# Changing a minibinder against an SP-0191-like protein

The target is an SP-0191-like C-terminal domain-containing protein.

Target sequence: MKKFFVTLGLAILVLTGCSQSQTKKTTTASSSSSSSVKKEVKNEEKTTTLVGDINGTKHRDIIKSKGDKVENLRIEVTADLPQQLGTIAAEKSPEELTAAIQALLEQNEDYKKLKTVPGFSLEYTVTPEKKLLSTSVIDLNQIDAKSLEEISYFKDAGLNDLKNMKADALVKALKLHGMKEEGQ

Starting binder: MEDVQDVLKKYANSSRKELREALDEYFKKMEEYYKENGIDKYAFIMYKPEFKPYLFLFIVLKPD

The two are predicted to dock like this:
């Protein structure tokens, strides 16, 4: 009997409900700052989350900024597993596949050096759907560009360009690439 | 334009150098394609393979 008739699924949901507002009204004592409007805009801390497909992979980019400066960039990408793991993927749980990936990485000299670089991290998890979830986090206030570029894989990473990014330009570029703010 | 997953499949039996050169060429072409759409020059770093975290693992699995 074919099960595709059961389909209906209910949807998918979900969601993510991240709804939240929370601003409480405050009766803050009168703060008198005639220039605070410009200062608040210029120094506003903001988190922008963009989602979408880029080059056939599913991205979720979380950009934390202060004013126009990017402070932290988190890149989460869901992609197919490497083909070298595809032959065992049917026989291993997501947790076993995650552990296998970590064991391979711990044998790699570039990965071992990368773990010591301030301001950069790279993690891998196999999802329940047996996809590869890869996450990098870049802290632009802490990252040691010299140490990262001493690693062969990253020698041409262009960290000066990264430090010159403006948050609005980055968000515009990602939207032109097809990403949308989460919840849109 | 060709999907990056298609490049990864085409070079499934390659050396690490061959895969990395193919990925560098793919992302250079993609950057040129999007440059004409007004992407800020400083934001192009997001099109470099070093900042696509899944690619590091694909390359690590290749022999030298």
């Amino acid at each position: 009997m074919k099960k595709f008739f059961v389909t209906l699924g209910l949807a998918i949901l979900v969601l993510t409900g991240c709804s939240q507002s929370q601003t409480k009204k405050t009766t803050t004592a009168s703060s008198s700052s005639s220039s605070s409007v410009k200062k608040e805009v210029k120094n506003e801390e903001k988190t922008t989350t963009l989602v979408g497909d880029i080059n056939g992979t599913k991205h979720r980019d979380i950009i934390k900024s202060k004013g126009d400066k990017v402070e932290n960039l988190r890149i989460e990408v869901t992609a197919d597993l490497p083909q070298q793991l595809g032959t065992i993927a049917a026989e291993k749980s997501p947790e076993e596949l995650t552990a296998a990936i970590q064991a391979l990485l711990e044998q790699n000299e570039d990965y071992k050096k990368l773990k010591t670089v301030p301001g950069f991290s790279l993690e891998y998890t196999v999802t329940p759907e047996k996809k590869l979830l890869s996450t990098s986090v870049i802290d632009l206030n802490q990252i040691d560009a010299k140490s990262l570029e001493e690693i062969s894989y990253f020698k041409d990473a262009g960290l000066n360009d990264l430090k010159n990014m403006k948050a609005d330009a980055l968000v515009k570029a990602l939207k032109l690439h097809g990403m949308k703010e989460e919840g849109q | 334009m060709e999907d990056v997953q298609d490049v990864l499949k085409k070079y499934a039996n390659s050396s690490r150098k061959e895969l990395r050169e193919a990925l560098d060429e793919y992302f250079k072409k993609m950057e040129e394609y999007y440059k004409e759409n007004g992407i800020d020059k400083y934001a192009f770093i997001m099109y470099k393979p070093e900042f696509k975290p899944y690619l590091f693992l694909f390359i690590v699995l290749k022999p030298d």

Every structure and binding outcome here is computed, not measured.

Q: Binder Arg16 has no steady target contact, while Phe51 rests on the target's Ile138, Leu159 and Leu162. How would a candidate carrying Arg16 to Tyr and Phe51 to Arg fare against the starting design, our baseline?

A: Likely far worse, and no reliable binding pose emerges. Burying arginine's charge among hydrocarbon side chains is a plausible cause, though neither change is tested alone.

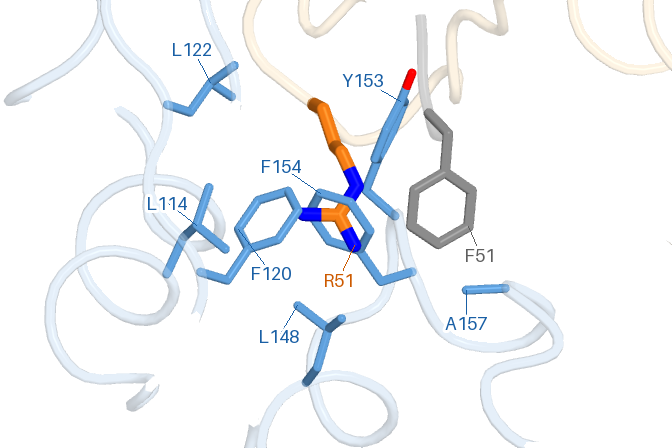
Phe51 to Arg overlaid on the baseline near target Phe120, Tyr153 and Phe154, with the old side chain gray, the new orange and target residues blue. Dashes in these pictures mark polar contacts in a single prediction; the text follows the consensus of the predictions, so the two can differ.

Q: Lys9 makes no lasting contact; Leu61 meets target Pro82, Gln84 and Leu104. Should Lys9 to Leu and Leu61 to Val go into affinity maturation?

A: No; they seem to undermine predicted binding severely, leaving the pose uncertain. The shorter valine may not reach leucine's partners.

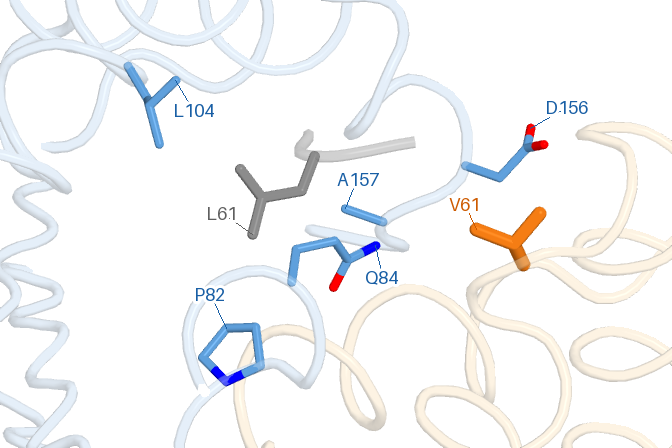
Leu61 to Val, overlaid near target Pro82, Gln84 and Leu104.

Q: Tyr42 touches target Met165, and Leu57 nestles among target Pro82, Ile101, Leu105, Tyr124 and Leu132. Can a candidate with Tyr42 to Asp and Leu57 to Pro out-bind the baseline?

A: No, it is predicted to fall far short, with no dependable pose. Proline could distort the binder's third helix, which carries most of the interface, and aspartate poorly matches methionine.

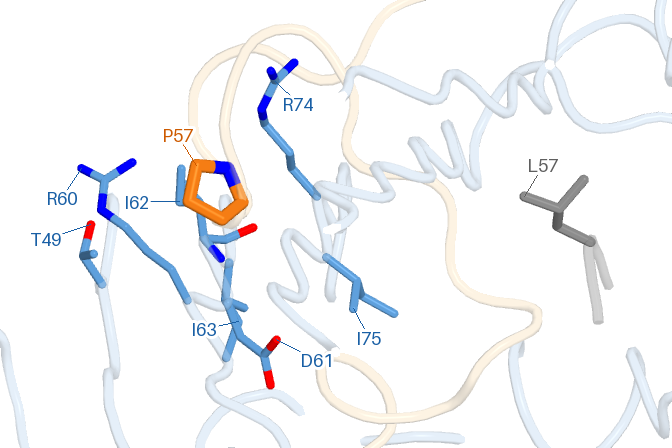
Leu57 to Pro, overlaid with target Asp61, Ile62 and Ile75 drawn.

Q: Would Tyr26 to Thr, away from the interface in the second helix, and Tyr42 to Val, beside target Met165, strengthen the grip?

A: No, the modelled grip is much weaker and the placement unresolved. Both replacements are smaller and branch near the backbone, which may destabilize their helices.

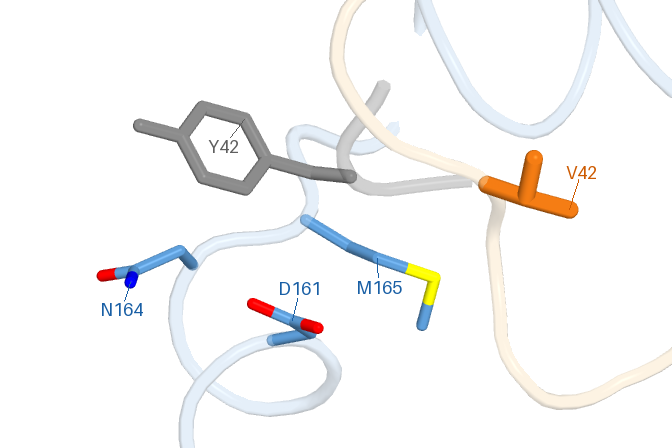
Tyr42 to Val, overlaid near target Asp161, Asn164 and Met165.

Q: Tyr47 hydrogen-bonds to target His177, and Phe56 lies against target Leu105, Asp110, Tyr111, Leu122 and Tyr153. Would Tyr47 to Gln and Phe56 to Ile make the candidate bind any differently?

A: Yes, more weakly, by prediction. The pose shifts, and Gln47 hydrogen-bonds to target Asn55 and His177, but Ile56 only grazes its neighbours. Lost packing may outweigh the added polar contact.

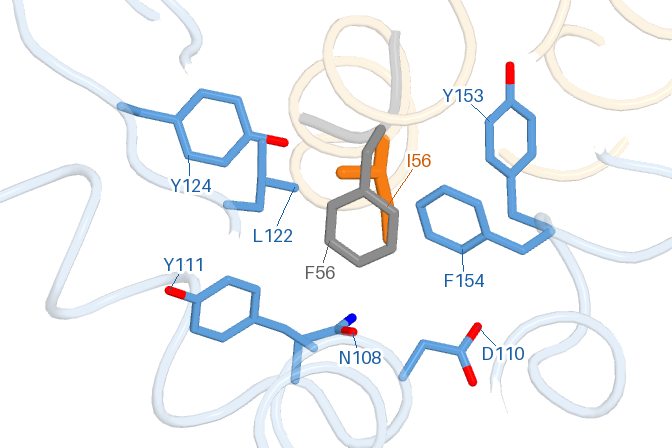
Phe56 to Ile among target Asp110, Leu122 and Tyr153.

Q: Tyr26 lacks a steady target partner, and Lys52 just brushes target His59. Are Tyr26 to Ser and Lys52 to Thr predicted to strengthen or weaken binding?

A: To weaken it greatly, with no trustworthy pose. The contacts do not explain this; perhaps Tyr26 supports the binder's own fold.

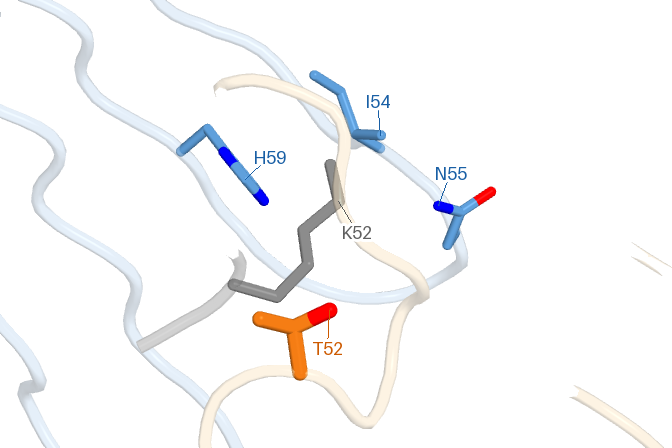
Lys52 to Thr, overlaid near target Ile54, Asn55 and His59.

Q: Glu50 lies along target Tyr153, Phe154 and Ala157, while Leu57 fills the patch around target Leu105. How would Glu50 to Asn with Leu57 to Arg fare?

A: Likely far worse than the baseline. The binder cannot be placed reliably, possibly because the greasy patch offers nothing to balance arginine's charge.

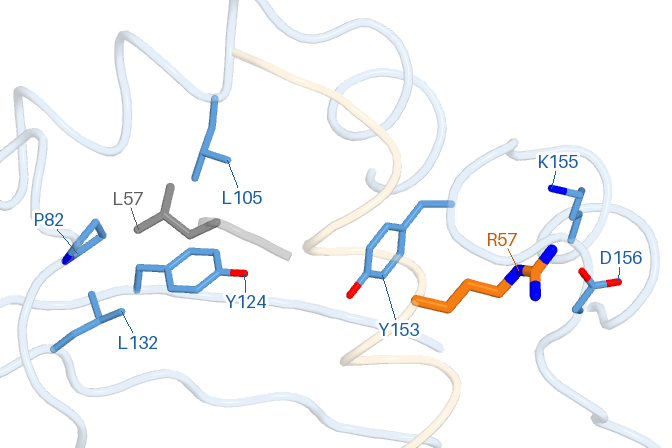
Leu57 to Arg, overlaid near target Leu105, Tyr124 and Leu132.

Q: Should Tyr26 to Ser, outside the interface, and Tyr42 to Asn, at the contact with target Met165, be carried forward?

A: No; computed binding drops sharply and the pose is doubtful. A small polar amide probably cannot replace a ring against methionine, although the change at 26 could also be responsible.

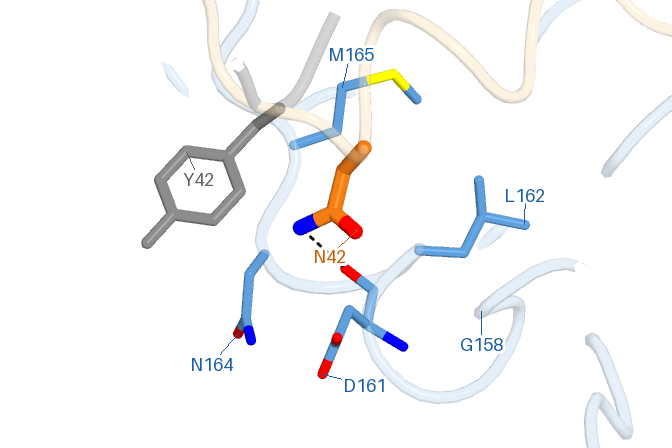
Tyr42 to Asn near target Asp161, Leu162 and Met165.

Q: Val4 has no regular target contact, and Arg20 only skims target Tyr153. Can Val4 to Glu with Arg20 to Phe beat the baseline?

A: No, predicted binding falls far below it, without a settled pose. Such sparse contacts offer no clear explanation.

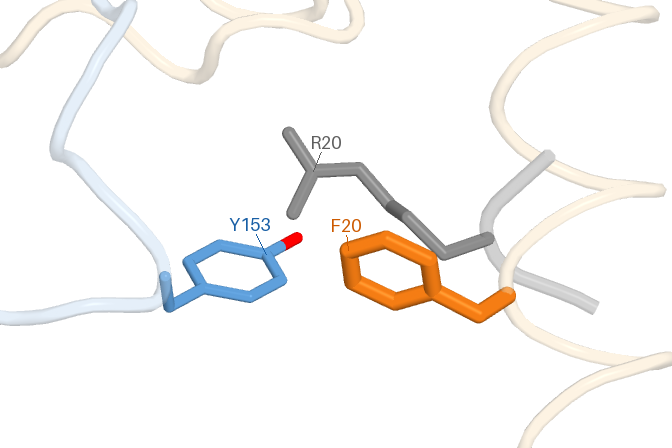
Arg20 to Phe, overlaid near target Tyr153.

Q: Would Val4 to Ala, off the interface in the first helix, and Tyr54 to Ser, where the ring leans on target Val77, tighten the hold?

A: No, the expected hold is far looser, and no pose is convincing. Serine may leave a gap where the ring covered a nonpolar surface.

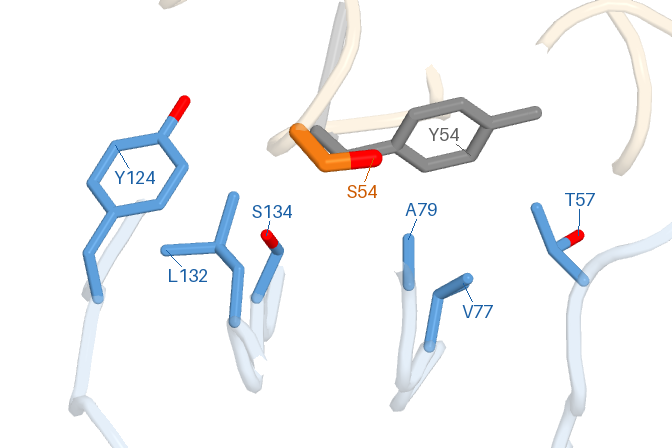
Tyr54 to Ser, overlaid near target Val77, Ala79 and Leu132.

Q: Asn37 makes no stable contact, while Ile59 sits against target Tyr153. Would Asn37 to Tyr and Ile59 to Lys alter binding?

A: Yes, it is modelled as much weaker, with the arrangement uncertain. Flexible, charged lysine may cover the target's ring less well than isoleucine.

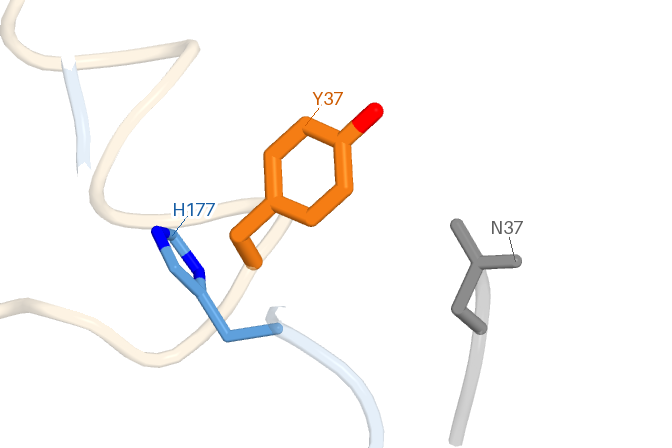
Asn37 to Tyr, overlaid near target His177.

Q: Tyr26 is outside the interface, whereas Leu57 is tucked against target Ile101, Leu105 and Tyr124. Do Tyr26 to Leu and Leu57 to Phe strengthen or weaken predicted binding?

A: They weaken it markedly, and no clear pose remains. Phenylalanine may be too bulky here despite being hydrophobic, or losing Tyr26 may do the damage.

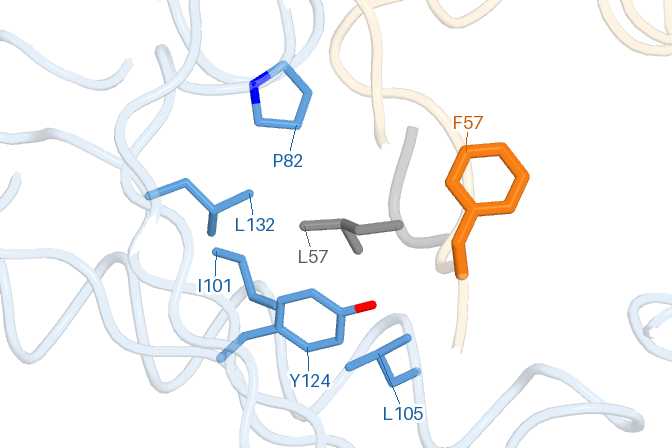
Leu57 to Phe, overlaid near target Ile101, Leu105 and Tyr124.

Q: Glu50 and Phe56 both touch target Tyr153. Were the binder to carry Glu50 to Leu and Phe56 to Val, how would it compare?

A: Likely on par, so the baseline stays. In a shifted pose, Leu50 reaches target Ile75 and Leu174, and Val56 meets target Leu122, Tyr153 and Phe154. Phe51 loses target Ile138 and Leu162, so gains and losses may cancel.

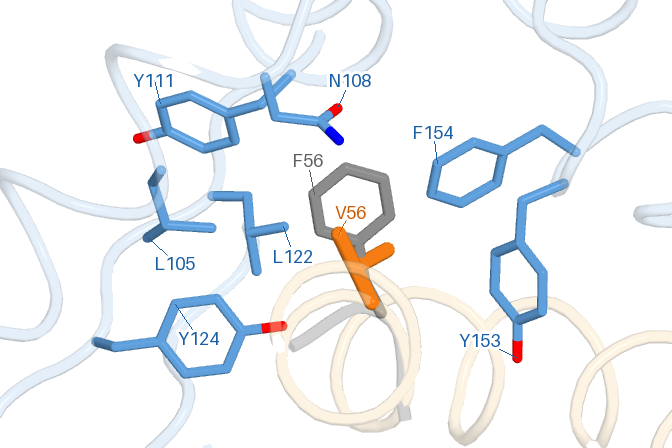
Phe56 to Val among target Leu122, Tyr153 and Phe154.

Q: Phe56 contacts target Tyr111 and Leu122, among others, and Leu61 reaches target Leu104. Do Phe56 to Met and Leu61 to Ile belong in affinity maturation?

A: No; predicted binding suffers badly, and the pose is unreliable. Both positions stay hydrophobic, which suggests that shape matters too.

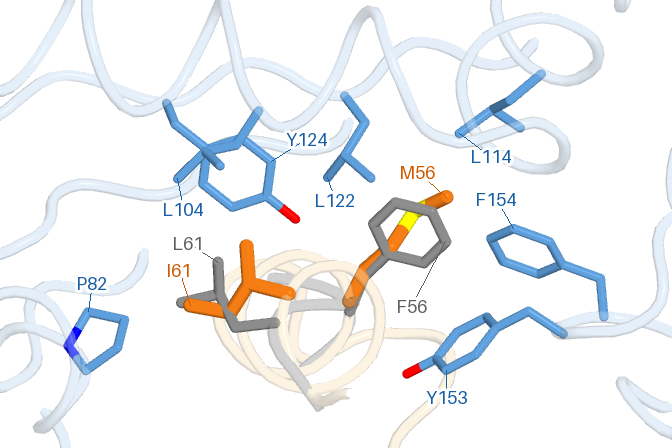
Phe56 to Met and Leu61 to Ile, overlaid near target Pro82, Leu104 and Tyr153.

Q: Lys41 has no consistent target partner, and Pro49 lightly brushes target Tyr153. Can Lys41 to Tyr with Pro49 to Ile out-bind the baseline?

A: Yes, by a wide predicted margin, and this candidate becomes the baseline. Ile49 settles against target Leu162, while Tyr41 only grazes target Asp161. As the pose shifts, Arg20 gains a hydrogen bond to target Ser152 and Tyr47 to target Asn55, while Glu50 leaves target Phe154 and Ala157. Replacing proline may let the third helix seat better, but neither change can take sole credit.

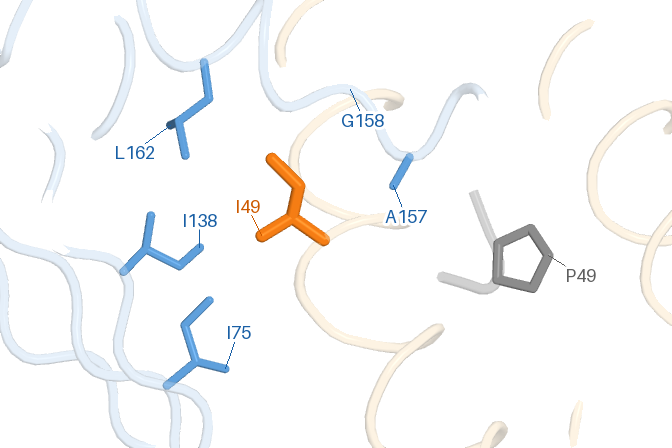
Pro49 to Ile near target Ile75, Ile138 and Leu162, with the old binder laid onto the new pose.

Q: Leu8 makes no steady contact, and Phe56 now rests on target Asp110, Tyr111, Tyr153 and Phe154. Would Leu8 to Glu and Phe56 to Gly strengthen the grip?

A: No, the computed grip weakens greatly. Glu8 picks up target Pro82 and Gln83, but Gly56 scarcely reaches target Tyr153. Glycine probably leaves the aromatic pocket empty and loosens the helix.

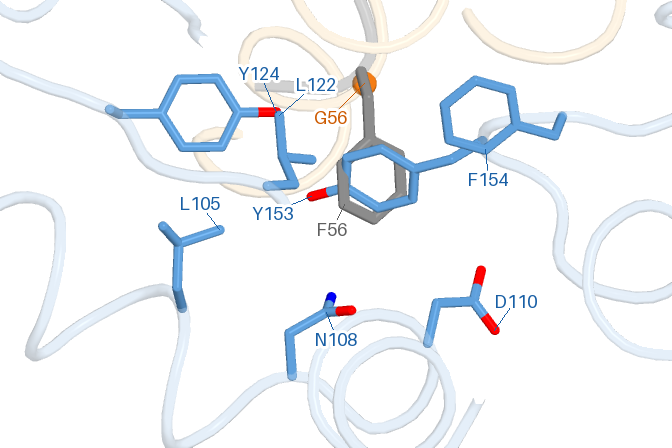
Phe56 to Gly among target Asp110, Tyr153 and Phe154.

Q: Asp3 touches target Asn55. Tyr54 now covers target Val77, Ala79, Leu132 and Ser134 and hydrogen-bonds to the backbone of target Asp80. Would Asp3 to Thr and Tyr54 to Phe make the candidate bind differently?

A: Yes, more strongly in the prediction, and both join the baseline. Thr3 and Phe54 keep their packing partners, although the bond to Asp80 goes. Pro53 gains target Phe120 and Phe58 gains target Leu132, while Ile49 loses target Leu162. The largely nonpolar patch may prefer a ring without a hydroxyl, though Thr3 could contribute.

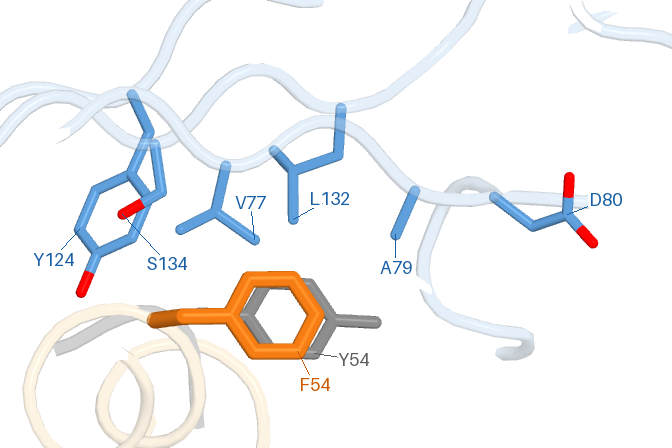
Tyr54 to Phe among target Val77, Ala79, Asp80 and Leu132.

Q: Ala43 sits on target Leu176. Glu50 now hydrogen-bonds to target His59 and touches target Ile75 and Leu174, close to the like charge of target Asp61. Are Ala43 to Met and Glu50 to Tyr predicted to strengthen or weaken binding?

A: To weaken it, so neither is kept. Met43 adds packing against target Ala173 and His177, and Tyr50 trades the charge repulsion for a hydrogen bond to Asp61. Yet binder Tyr34 loses its packing on His177, and Met46 loses Ala173. The larger side chains may displace useful neighbours.

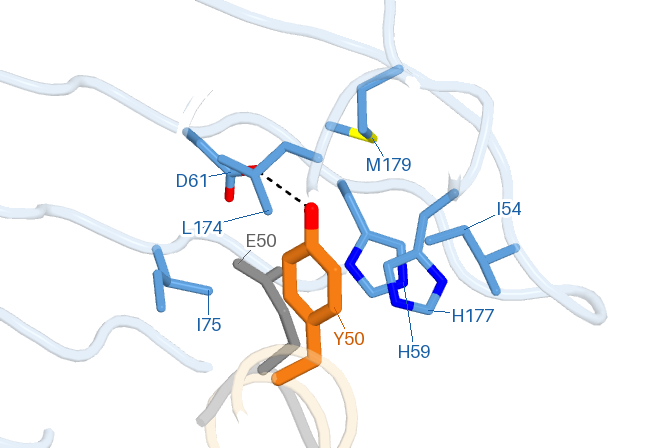
Glu50 to Tyr among target His59, Asp61, Ile75 and Leu174.

The best design overall carries Asp3 to Thr, Lys41 to Tyr, Pro49 to Ile and Tyr54 to Phe. It is predicted to bind far better than the start, with a confidently modelled interface.

Final binder: METVQDVLKKYANSSRKELREALDEYFKKMEEYYKENGIDYYAFIMYKIEFKPFLFLFIVLKPD

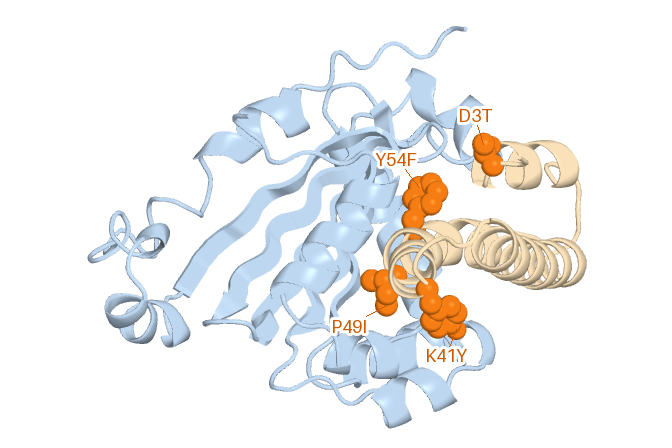
The final complex, with the target pale blue, the binder pale orange and side chains that differ from the start as orange spheres.

Against this target, the predictions favor a mostly hydrophobic third helix. They favor phenylalanine at binder position 54 against target Val77 and Leu132, and at 56 against target Tyr111, Tyr153 and Phe154, although valine at 56 ties when paired with Leu50. Leucine suits 57, beside target Ile101 and Leu105, and 61, beside target Pro82 and Leu104. Earlier in the helix, Tyr42, Ile45 and Met46 cover target Met165, and the largest gain comes from Ile49 together with Tyr41. Polar groups complete the fit, with binder Arg20, Tyr34, Tyr47 and Glu50 hydrogen-bonding to target Ser152, His177, Asn55 and His59, respectively.

The predictions disfavor charge at binder positions 51, 57 and 59, proline at 49 or 57, small replacements for the rings at 42 and 54, glycine at 56, and extra bulk at 43 and 50 together. They also favor keeping Tyr26, despite its lack of steady target contact. Because all changes come in pairs, each preference for a single position remains an inference.